# Fitting a helical minibinder to a ubiquitin-like domain

How can a binder cover a surface where greasy side chains lie among charges, amides and exposed backbone? Burying hydrocarbon is generally favorable, but a polar group stripped of water needs a new partner. The strands and loops of our target, a ubiquitin-like domain-containing protein from Euteleosteomorpha, pose this problem.

Target sequence: MGKIYQVLVNGLKGQRITVDLCNTEEQMQKMTVLQLKEKISERLPDTAGLENIRLIFTDKALDGETTLLSSYGIQHMSVIQMVIKVPGGLLS

Starting minibinder, 93 residues: SSHMISQMFAKLDQMPLDDLNAPIDFLMKLIRAVARHLAHSTEGFETRYAIMYNWYNSYKNMAKTKKQKRKLKKVKRLLKKALKKYKRVAAAQ

This is the structural model for those sequences.
Amino acid sequence: MGKIYQVLVNGLKGQRITVDLCNTEEQMQKMTVLQLKEKISERLPDTAGLENIRLIFTDKALDGETTLLSSYGIQHMSVIQMVIKVPGGLLS
Amino acid sequence: SSHMISQMFAKLDQMPLDDLNAPIDFLMKLIRAVARHLAHSTEGFETRYAIMYNWYNSYKNMAKTKKQKRKLKKVKRLLKKALKKYKRVAAAQ
């Protein structure tokens, strides 16, 4: 019937899941990073709170919660990476 | 260049996972490119390293053949070398 705008999320356990975002282009153009985080936590409740989890598109961190997804170039079926934010970041 | 590296991350994101040899080979190229870029700038390395390490872990969990597992040992070694170079370059700034 109508199109569902989606992204693919690579989760922390190596799983790739499809996350539904919205069903209109207008909604997709207005969607923020915060709203994306909320949609992801609905699908992966173990990631609730997202405090120590960073979302990444290509090689850019999605740090601005009020920033539009479209300003990062995120579109239908884009791949979002989940990584853990670790103090010191780079310890083995 | 930084633009070329961003394009490489985007390409890796879209690679099919039905045969892991291709994406593993591409990840090695990406790690080397990111490491070479450290001579020009350390900006963004921590984010890039986290992504590359995440792909490594994902592929390690999916690998089925001895060849894939052997390649992934090489990937881990390249990640260690890149991190060591980053720490050295960052300390010199």
């Amino acid at each position: 019937m109508g199109k569902i705008y989606q992204v693919l999320v690579n989760g922390l356990k190596g799983q790739r899941i499809t996350v539904d975002l919205c069903n209109t282009e207008e909604q997709m153009q207005k969607m923020t990073v915060l709203q994306l985080k909320e949609k992801i936590s609905e699908r992966l409740p173990d990631t609730a709170g997202l405090e120590n989890i960073r979302l990444i598109f290509t090689d850019k961190a999605l740090d601005g919660e009020t920033t539009l997804l479209s300003s990062y170039g995120i579109q239908h079926m884009s791949v979002i990476q989940m990584v853990i934010k670790v103090p010191g970041g780079l310890l083995s | 260049s930084s633009h070329m590296i961003s394009q490489m991350f985007a390409k890796l994101d879209q690679m099919p996972l039905d045969d892991l040899n291709a994406p593993i080979d591409f990840l090695m190229k990406l790690i080397r490119a990111v490491a070479r870029h450290l001579a020009h700038s350390t900006e963004g390395f921590e984010t890039r390293y986290a992504i590359m390490y995440n792909w490594y872990n994902s592929y390690k969990n999916m690998a089925k053949t001895k060849k894939q597992k052997r390649k992934l040992k090489k990937v881990k070694r390249l990640l260690k070398k890149a991190l060591k170079k980053y720490k050295r370059v960052a300390a010199a700034q």

Every structure and outcome here is a computational prediction, untested by experiment. Each design makes one substitution in the baseline, the best binder so far, and only improvements are carried forward.

## 1. Asp13Lys

Problem: Binder Asp13, in helix 1, rests against target Val79. In what direction, if any, would Asp13Lys move binding?

Solution: Downward, in the prediction. No reliable pose emerges, so the contacts cannot tell us whether lysine's charge or length is responsible.

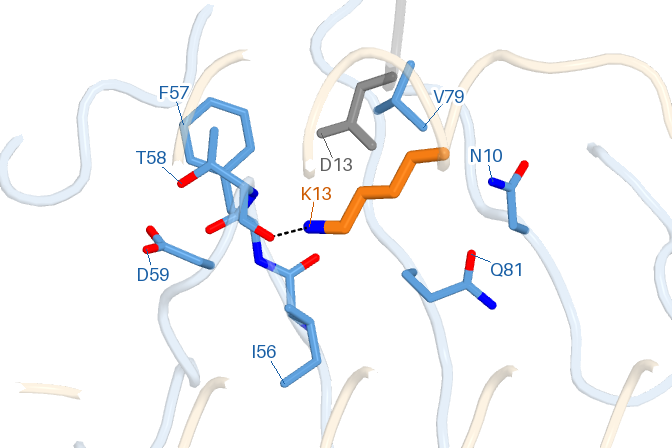
Asp13Lys near target Val79 and Gln81, with the old side chain gray, the new one orange and target residues blue. The close-ups each come from a single predicted structure, whose polar contacts are dashed; some don't hold up in repeat predictions, and the text doesn't count them.

## 2. Phe9Gln

Problem: Binder Phe9, in helix 1, lies against target loop residues Thr58 and Asp59. Does Phe9Gln improve binding?

Solution: No, predicted binding is worse. The complex cannot be modelled confidently, though a flexible amide plausibly makes a poor replacement for a broad, nonpolar ring.

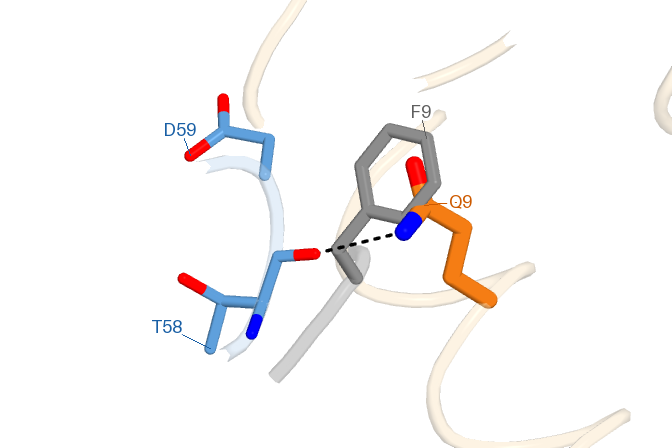
Phe9Gln beside target Thr58 and Asp59.

## 3. Thr47Asp

Problem: Binder Thr47, in helix 3, touches target Ile56. How would binding shift with Thr47Asp?

Solution: It is predicted to strengthen greatly, and this becomes the baseline. Aspartate keeps that contact and forms a salt bridge with target Arg54, the likely source of the gain. Neighboring contacts also rearrange, with binder Trp55 moving from target Gln81 to Val79.

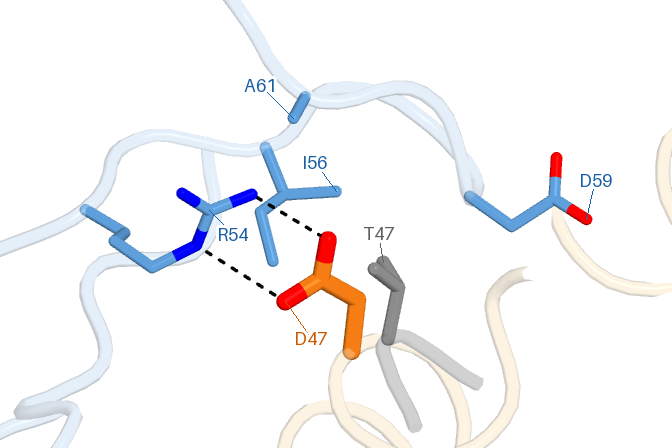
Thr47Asp near target Arg54 and Ile56.

## 4. Ser6Lys

Problem: Binder Ser6, in helix 1, hydrogen-bonds to target Asp59 and Lys60. Which way, if any, would Ser6Lys move binding?

Solution: Sharply downward, as computed. Lysine touches target Asp59 but makes neither hydrogen bond. A short hydroxyl apparently suits this loop better than a long cation, despite the nearby acid.

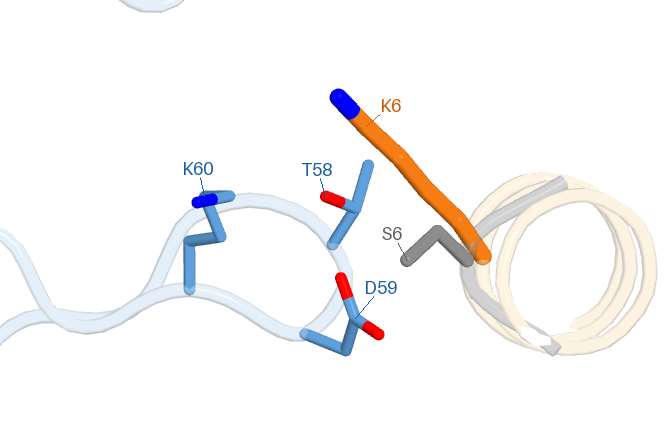
Ser6Lys beside target Thr58, Asp59 and Lys60.

## 5. Tyr53Leu

Problem: Binder Tyr53, in helix 3, has no consistent contact with the target. Does Tyr53Leu help binding?

Solution: Yes, predicted binding goes up, and Leu53 joins the baseline. Leucine also lacks a steady target partner, and binder Ser58 loses its hydrogen bond to target Gly14. The contacts do not explain the gain, though leucine's preference for helices might contribute.

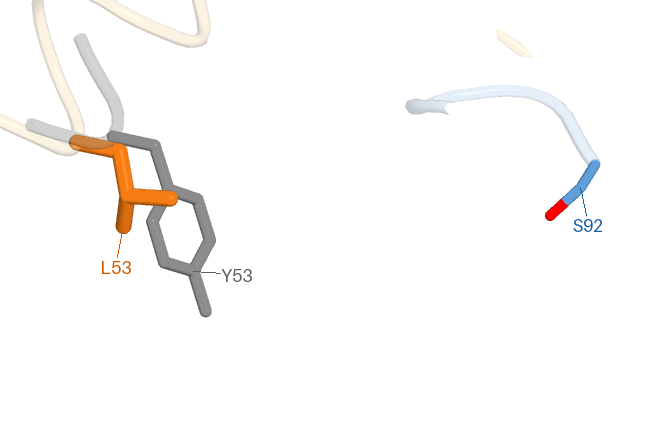
Tyr53Leu shown with target Ser92.

## 6. Asn61Tyr

Problem: Binder Asn61, in helix 3, hydrogen-bonds to the backbone of target Lys13 and Gly14. How would binding respond to Asn61Tyr?

Solution: It is expected to weaken. Tyrosine leans on target Gly14 and Gln15 without those bonds. Their loss probably outweighs the new hydrogen bonds from binder Ser58 to target Asn10 and Gly14.

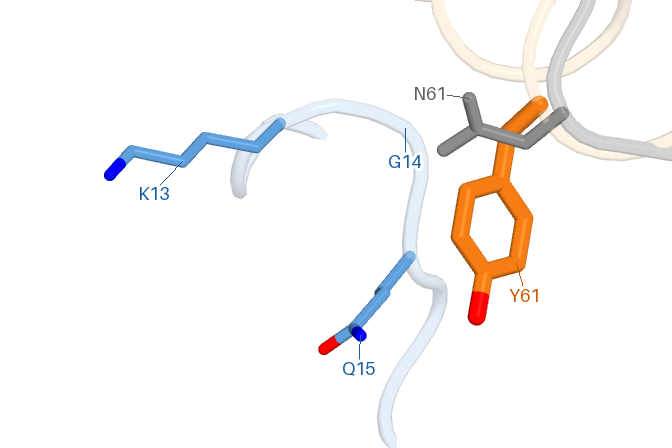
Asn61Tyr beside target Lys13, Gly14 and Gln15.

## 7. Asp13Leu

Problem: Binder Asp13 contacts target Val79, a hydrophobic strand residue. In what direction, if any, would Asp13Leu move binding?

Solution: Far downward, by prediction, with no trustworthy pose to inspect. Leucine would seem a natural partner for valine, so aspartate may supply something beyond packing.

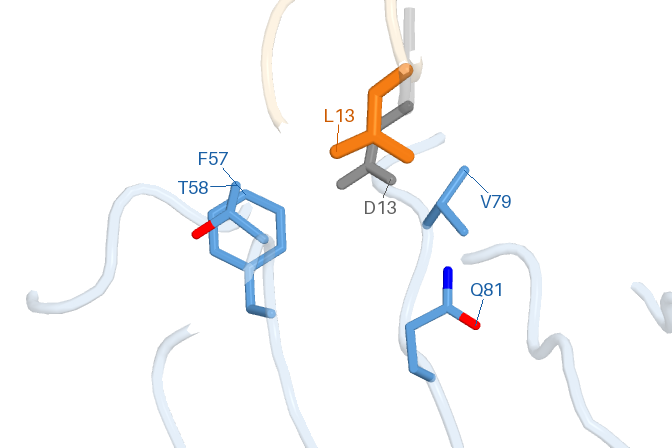
Asp13Leu, laid onto the earlier design's pose, near target Val79 and Gln81.

## 8. Asn54Ser

Problem: Binder Asn54, in helix 3, touches target Gly11 and hydrogen-bonds to target Gln81 and the Met82 backbone. Does Asn54Ser make binding stronger?

Solution: No, modelled binding is much worse. Serine only grazes target Gln81. Although still polar, it is probably too short to bridge the partners that the amide reaches.

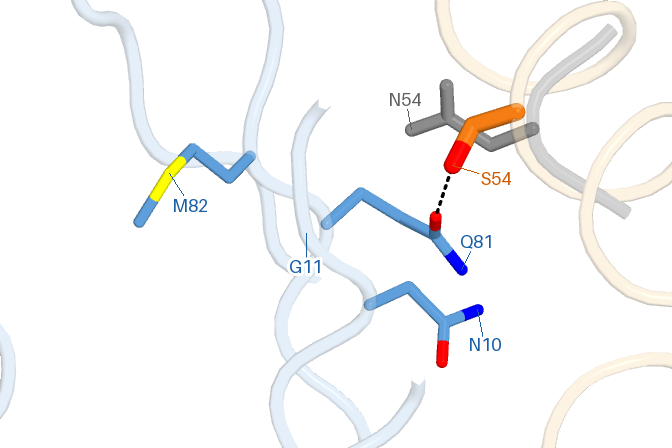
Asn54Ser near target Gly11, Gln81 and Met82.

## 9. Leu83Glu

Problem: Binder Leu83, in helix 4, makes no lasting target contact in this baseline. How would binding shift with Leu83Glu?

Solution: It is predicted to weaken. Glutamate touches target Leu90, while binder Glu46 and Tyr86 lose target Leu91. A charge beside these leucines may disturb their hydrophobic packing.

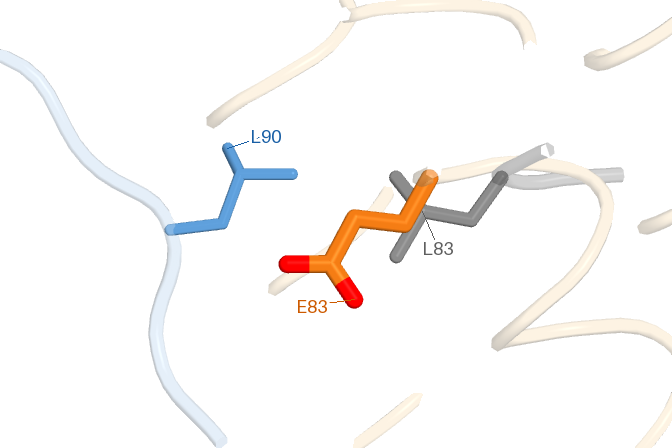
Leu83Glu beside target Leu90.

## 10. Ile5Tyr

Problem: Binder Ile5, in helix 1, just brushes target Asp59. Which way, if any, would Ile5Tyr move binding?

Solution: Downward, in the model. Tyrosine's contact is equally faint, but target Asp59 loses its salt bridge with binder Arg48 and its contact with binder Ile51. The larger ring may unsettle its neighbors.

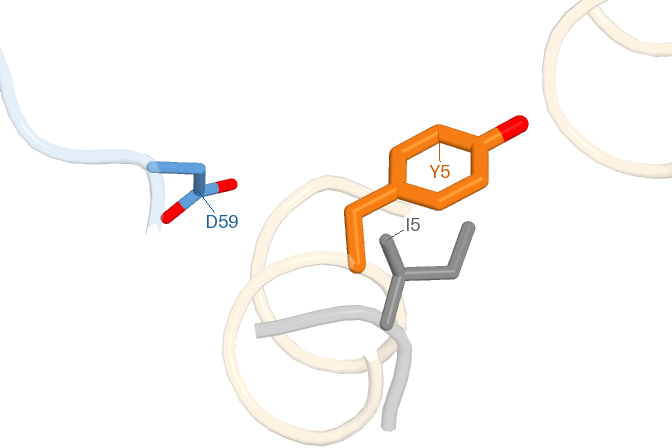
Ile5Tyr near target Asp59.

## 11. Trp55His

Problem: Binder Trp55, in helix 3, sits against target Val79. Does Trp55His improve binding?

Solution: No, predicted binding falls steeply. Histidine leaves that valine and scarcely reaches target Gln81, while binder Asn54 and Asn61 each lose a hydrogen bond. The large indole may both cover the valine and hold nearby polar groups in register.

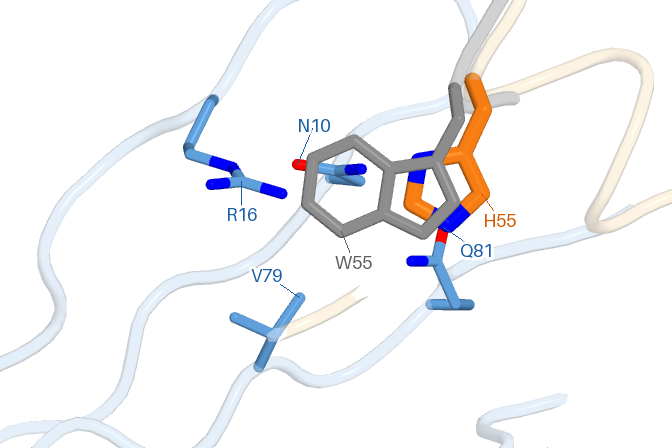
Trp55His near target Val79 and Gln81.

## 12. Asp13Tyr

Problem: Binder Asp13 still lies against target Val79. How would binding change with Asp13Tyr?

Solution: It is expected to weaken greatly. As with lysine and leucine, no dependable pose results. All three are larger and lack the negative charge, so size, charge or both could matter.

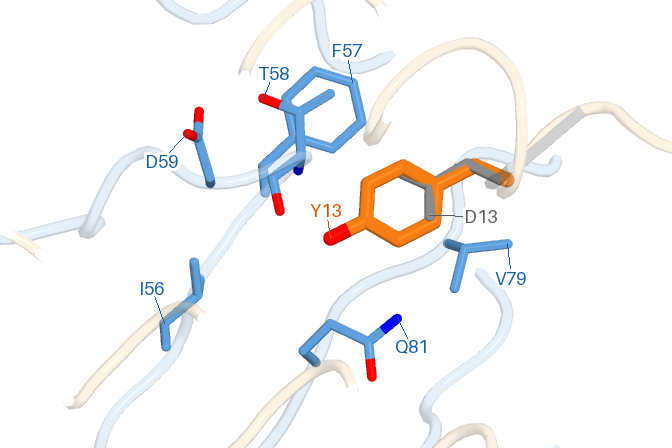
Asp13Tyr, laid onto the earlier design's pose, near target Thr58, Val79 and Gln81.

## 13. Ser6Lys

Problem: The baseline now carries Leu53, and its Ser6 hydrogen-bonds to target Asp59. In what direction, if any, would Ser6Lys move binding in this setting?

Solution: Steeply downward again, as predicted. Lysine lies along target Thr58 and Asp59 without the hydrogen bond, and binder Asn54 loses its bond to target Gln81. The repeat suggests that serine's close polar fit matters in both backgrounds.

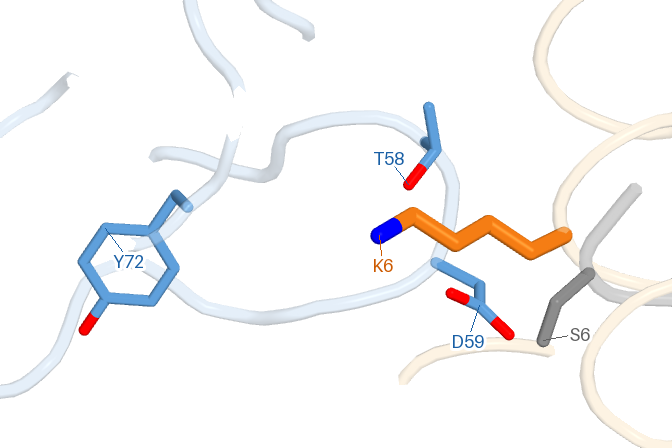
Ser6Lys shown with target Thr58, Asp59 and Tyr72.

## 14. Phe9Tyr

Problem: Binder Phe9 presses against target Thr58 and Asp59. Does Phe9Tyr, which adds a hydroxyl, strengthen binding?

Solution: No, computed binding is far worse. The ring keeps both partners, while contacts shift around target Gly89 to Leu91. These changes do not readily explain so large a drop, but burying an unpartnered hydroxyl could be costly.

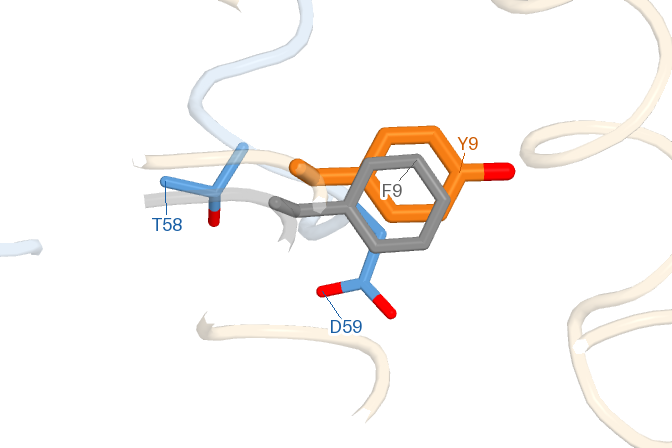
Phe9Tyr beside target Thr58 and Asp59.

## 15. Asp47Tyr

Problem: Binder Asp47 pairs with target Arg54 and touches target Ile56. How would binding shift with Asp47Tyr?

Solution: It is predicted to weaken severely. Tyrosine reaches target Ile56, Ala61 and Leu90 but gives up the salt bridge. Since threonine also trails aspartate, charge pairing seems more valuable here than extra packing.

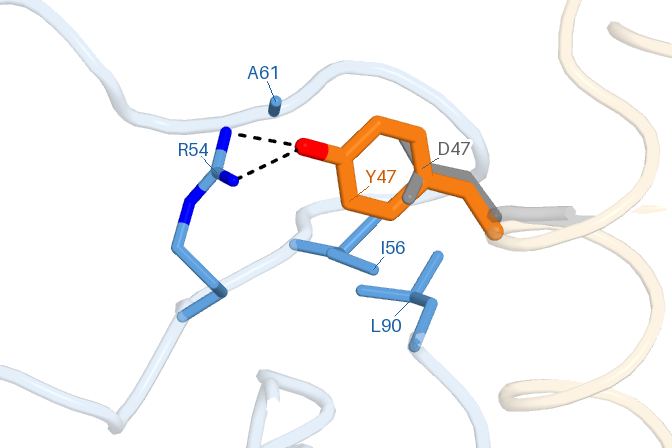
Asp47Tyr among target Arg54, Ile56, Ala61 and Leu90.

## 16. Trp55Thr

Problem: Binder Trp55 leans on target Val79. Which way, if any, would Trp55Thr move binding?

Solution: Downward, according to the prediction. Threonine finds no steady partner, and target Gln81 hydrogen-bonds to binder Asp13 instead of Asn54. Histidine brings the same exchange, supporting the idea that tryptophan's bulk organizes this patch.

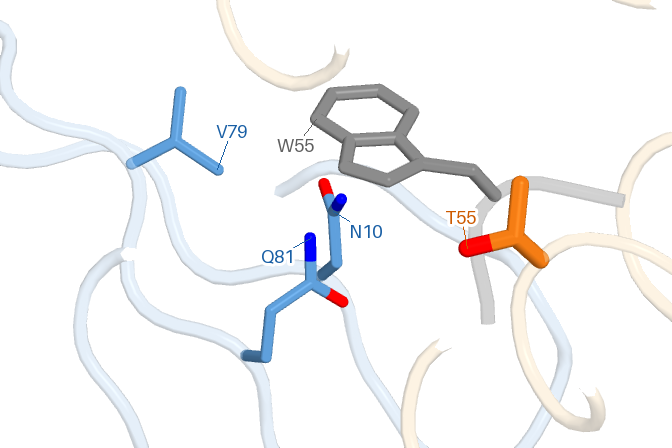
Trp55Thr near target Asn10, Val79 and Gln81.

## 17. Ser58Leu

Problem: Binder Ser58, in helix 3, lightly touches target Asn10 and Gly14. Does Ser58Leu improve binding?

Solution: Yes, predicted binding rises, and Leu58 is kept. Leucine settles against target Gly14 and Arg16. It probably fills space that serine leaves open, and even a charged arginine offers a hydrocarbon stem for packing.

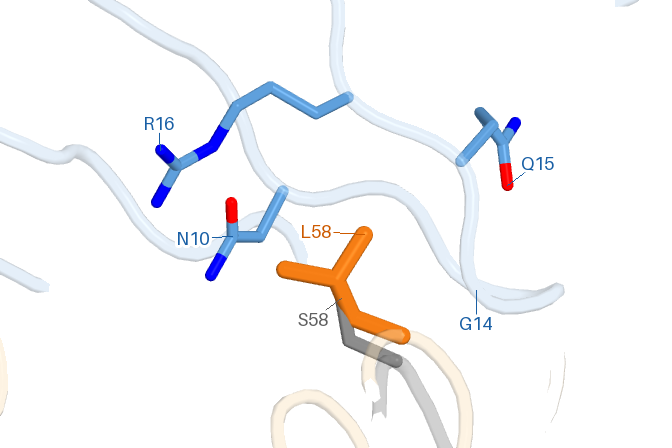
Ser58Leu near target Asn10, Gly14 and Arg16.

## What the predictions favor

The best design overall combines Thr47Asp, Tyr53Leu and Ser58Leu. It has a confidently modelled interface and is predicted to bind far better than the start.

Final sequence: SSHMISQMFAKLDQMPLDDLNAPIDFLMKLIRAVARHLAHSTEGFEDRYAIMLNWYNLYKNMAKTKKQKRKLKKVKRLLKKALKKYKRVAAAQ

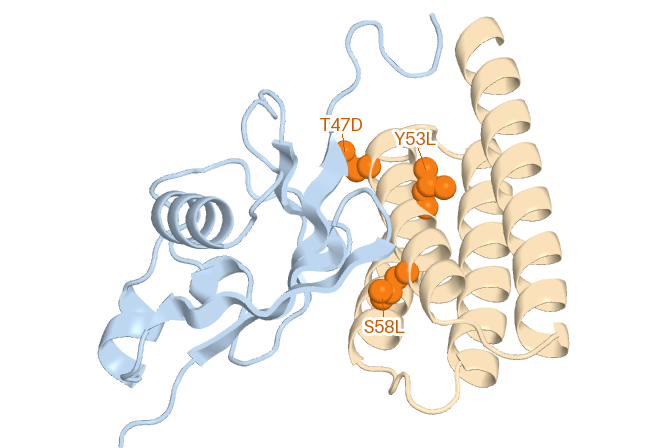
The final complex, with the target pale blue, the binder pale orange and side chains that differ from the start as orange spheres.

Binder helix 3 carries much of the interface. There the predictions favor an acid at 47 facing target Arg54, asparagines at 54 and 61 reaching the target backbone, tryptophan at 55 over target Val79, and leucine at 58 against target Gly14 and Arg16. Leucine at binder position 53 appears to help indirectly.

In binder helix 1, they favor a small hydroxyl at 6 and a plain phenyl ring at 9, both beside target Asp59, which also pairs with binder Arg48. Binder position 13 does best with aspartate. Helix 4 meets target Leu90 and Leu91, and prefers leucine to glutamate at its position 83.

The changes to avoid are trading short, well-paired polar side chains for bulk, shrinking binder Asn54 or Trp55, enlarging binder Ile5 or Asp13, and adding polarity to binder Phe9. This target appears to welcome extra packing where its hydrogen bonds and salt bridges with the binder stay intact.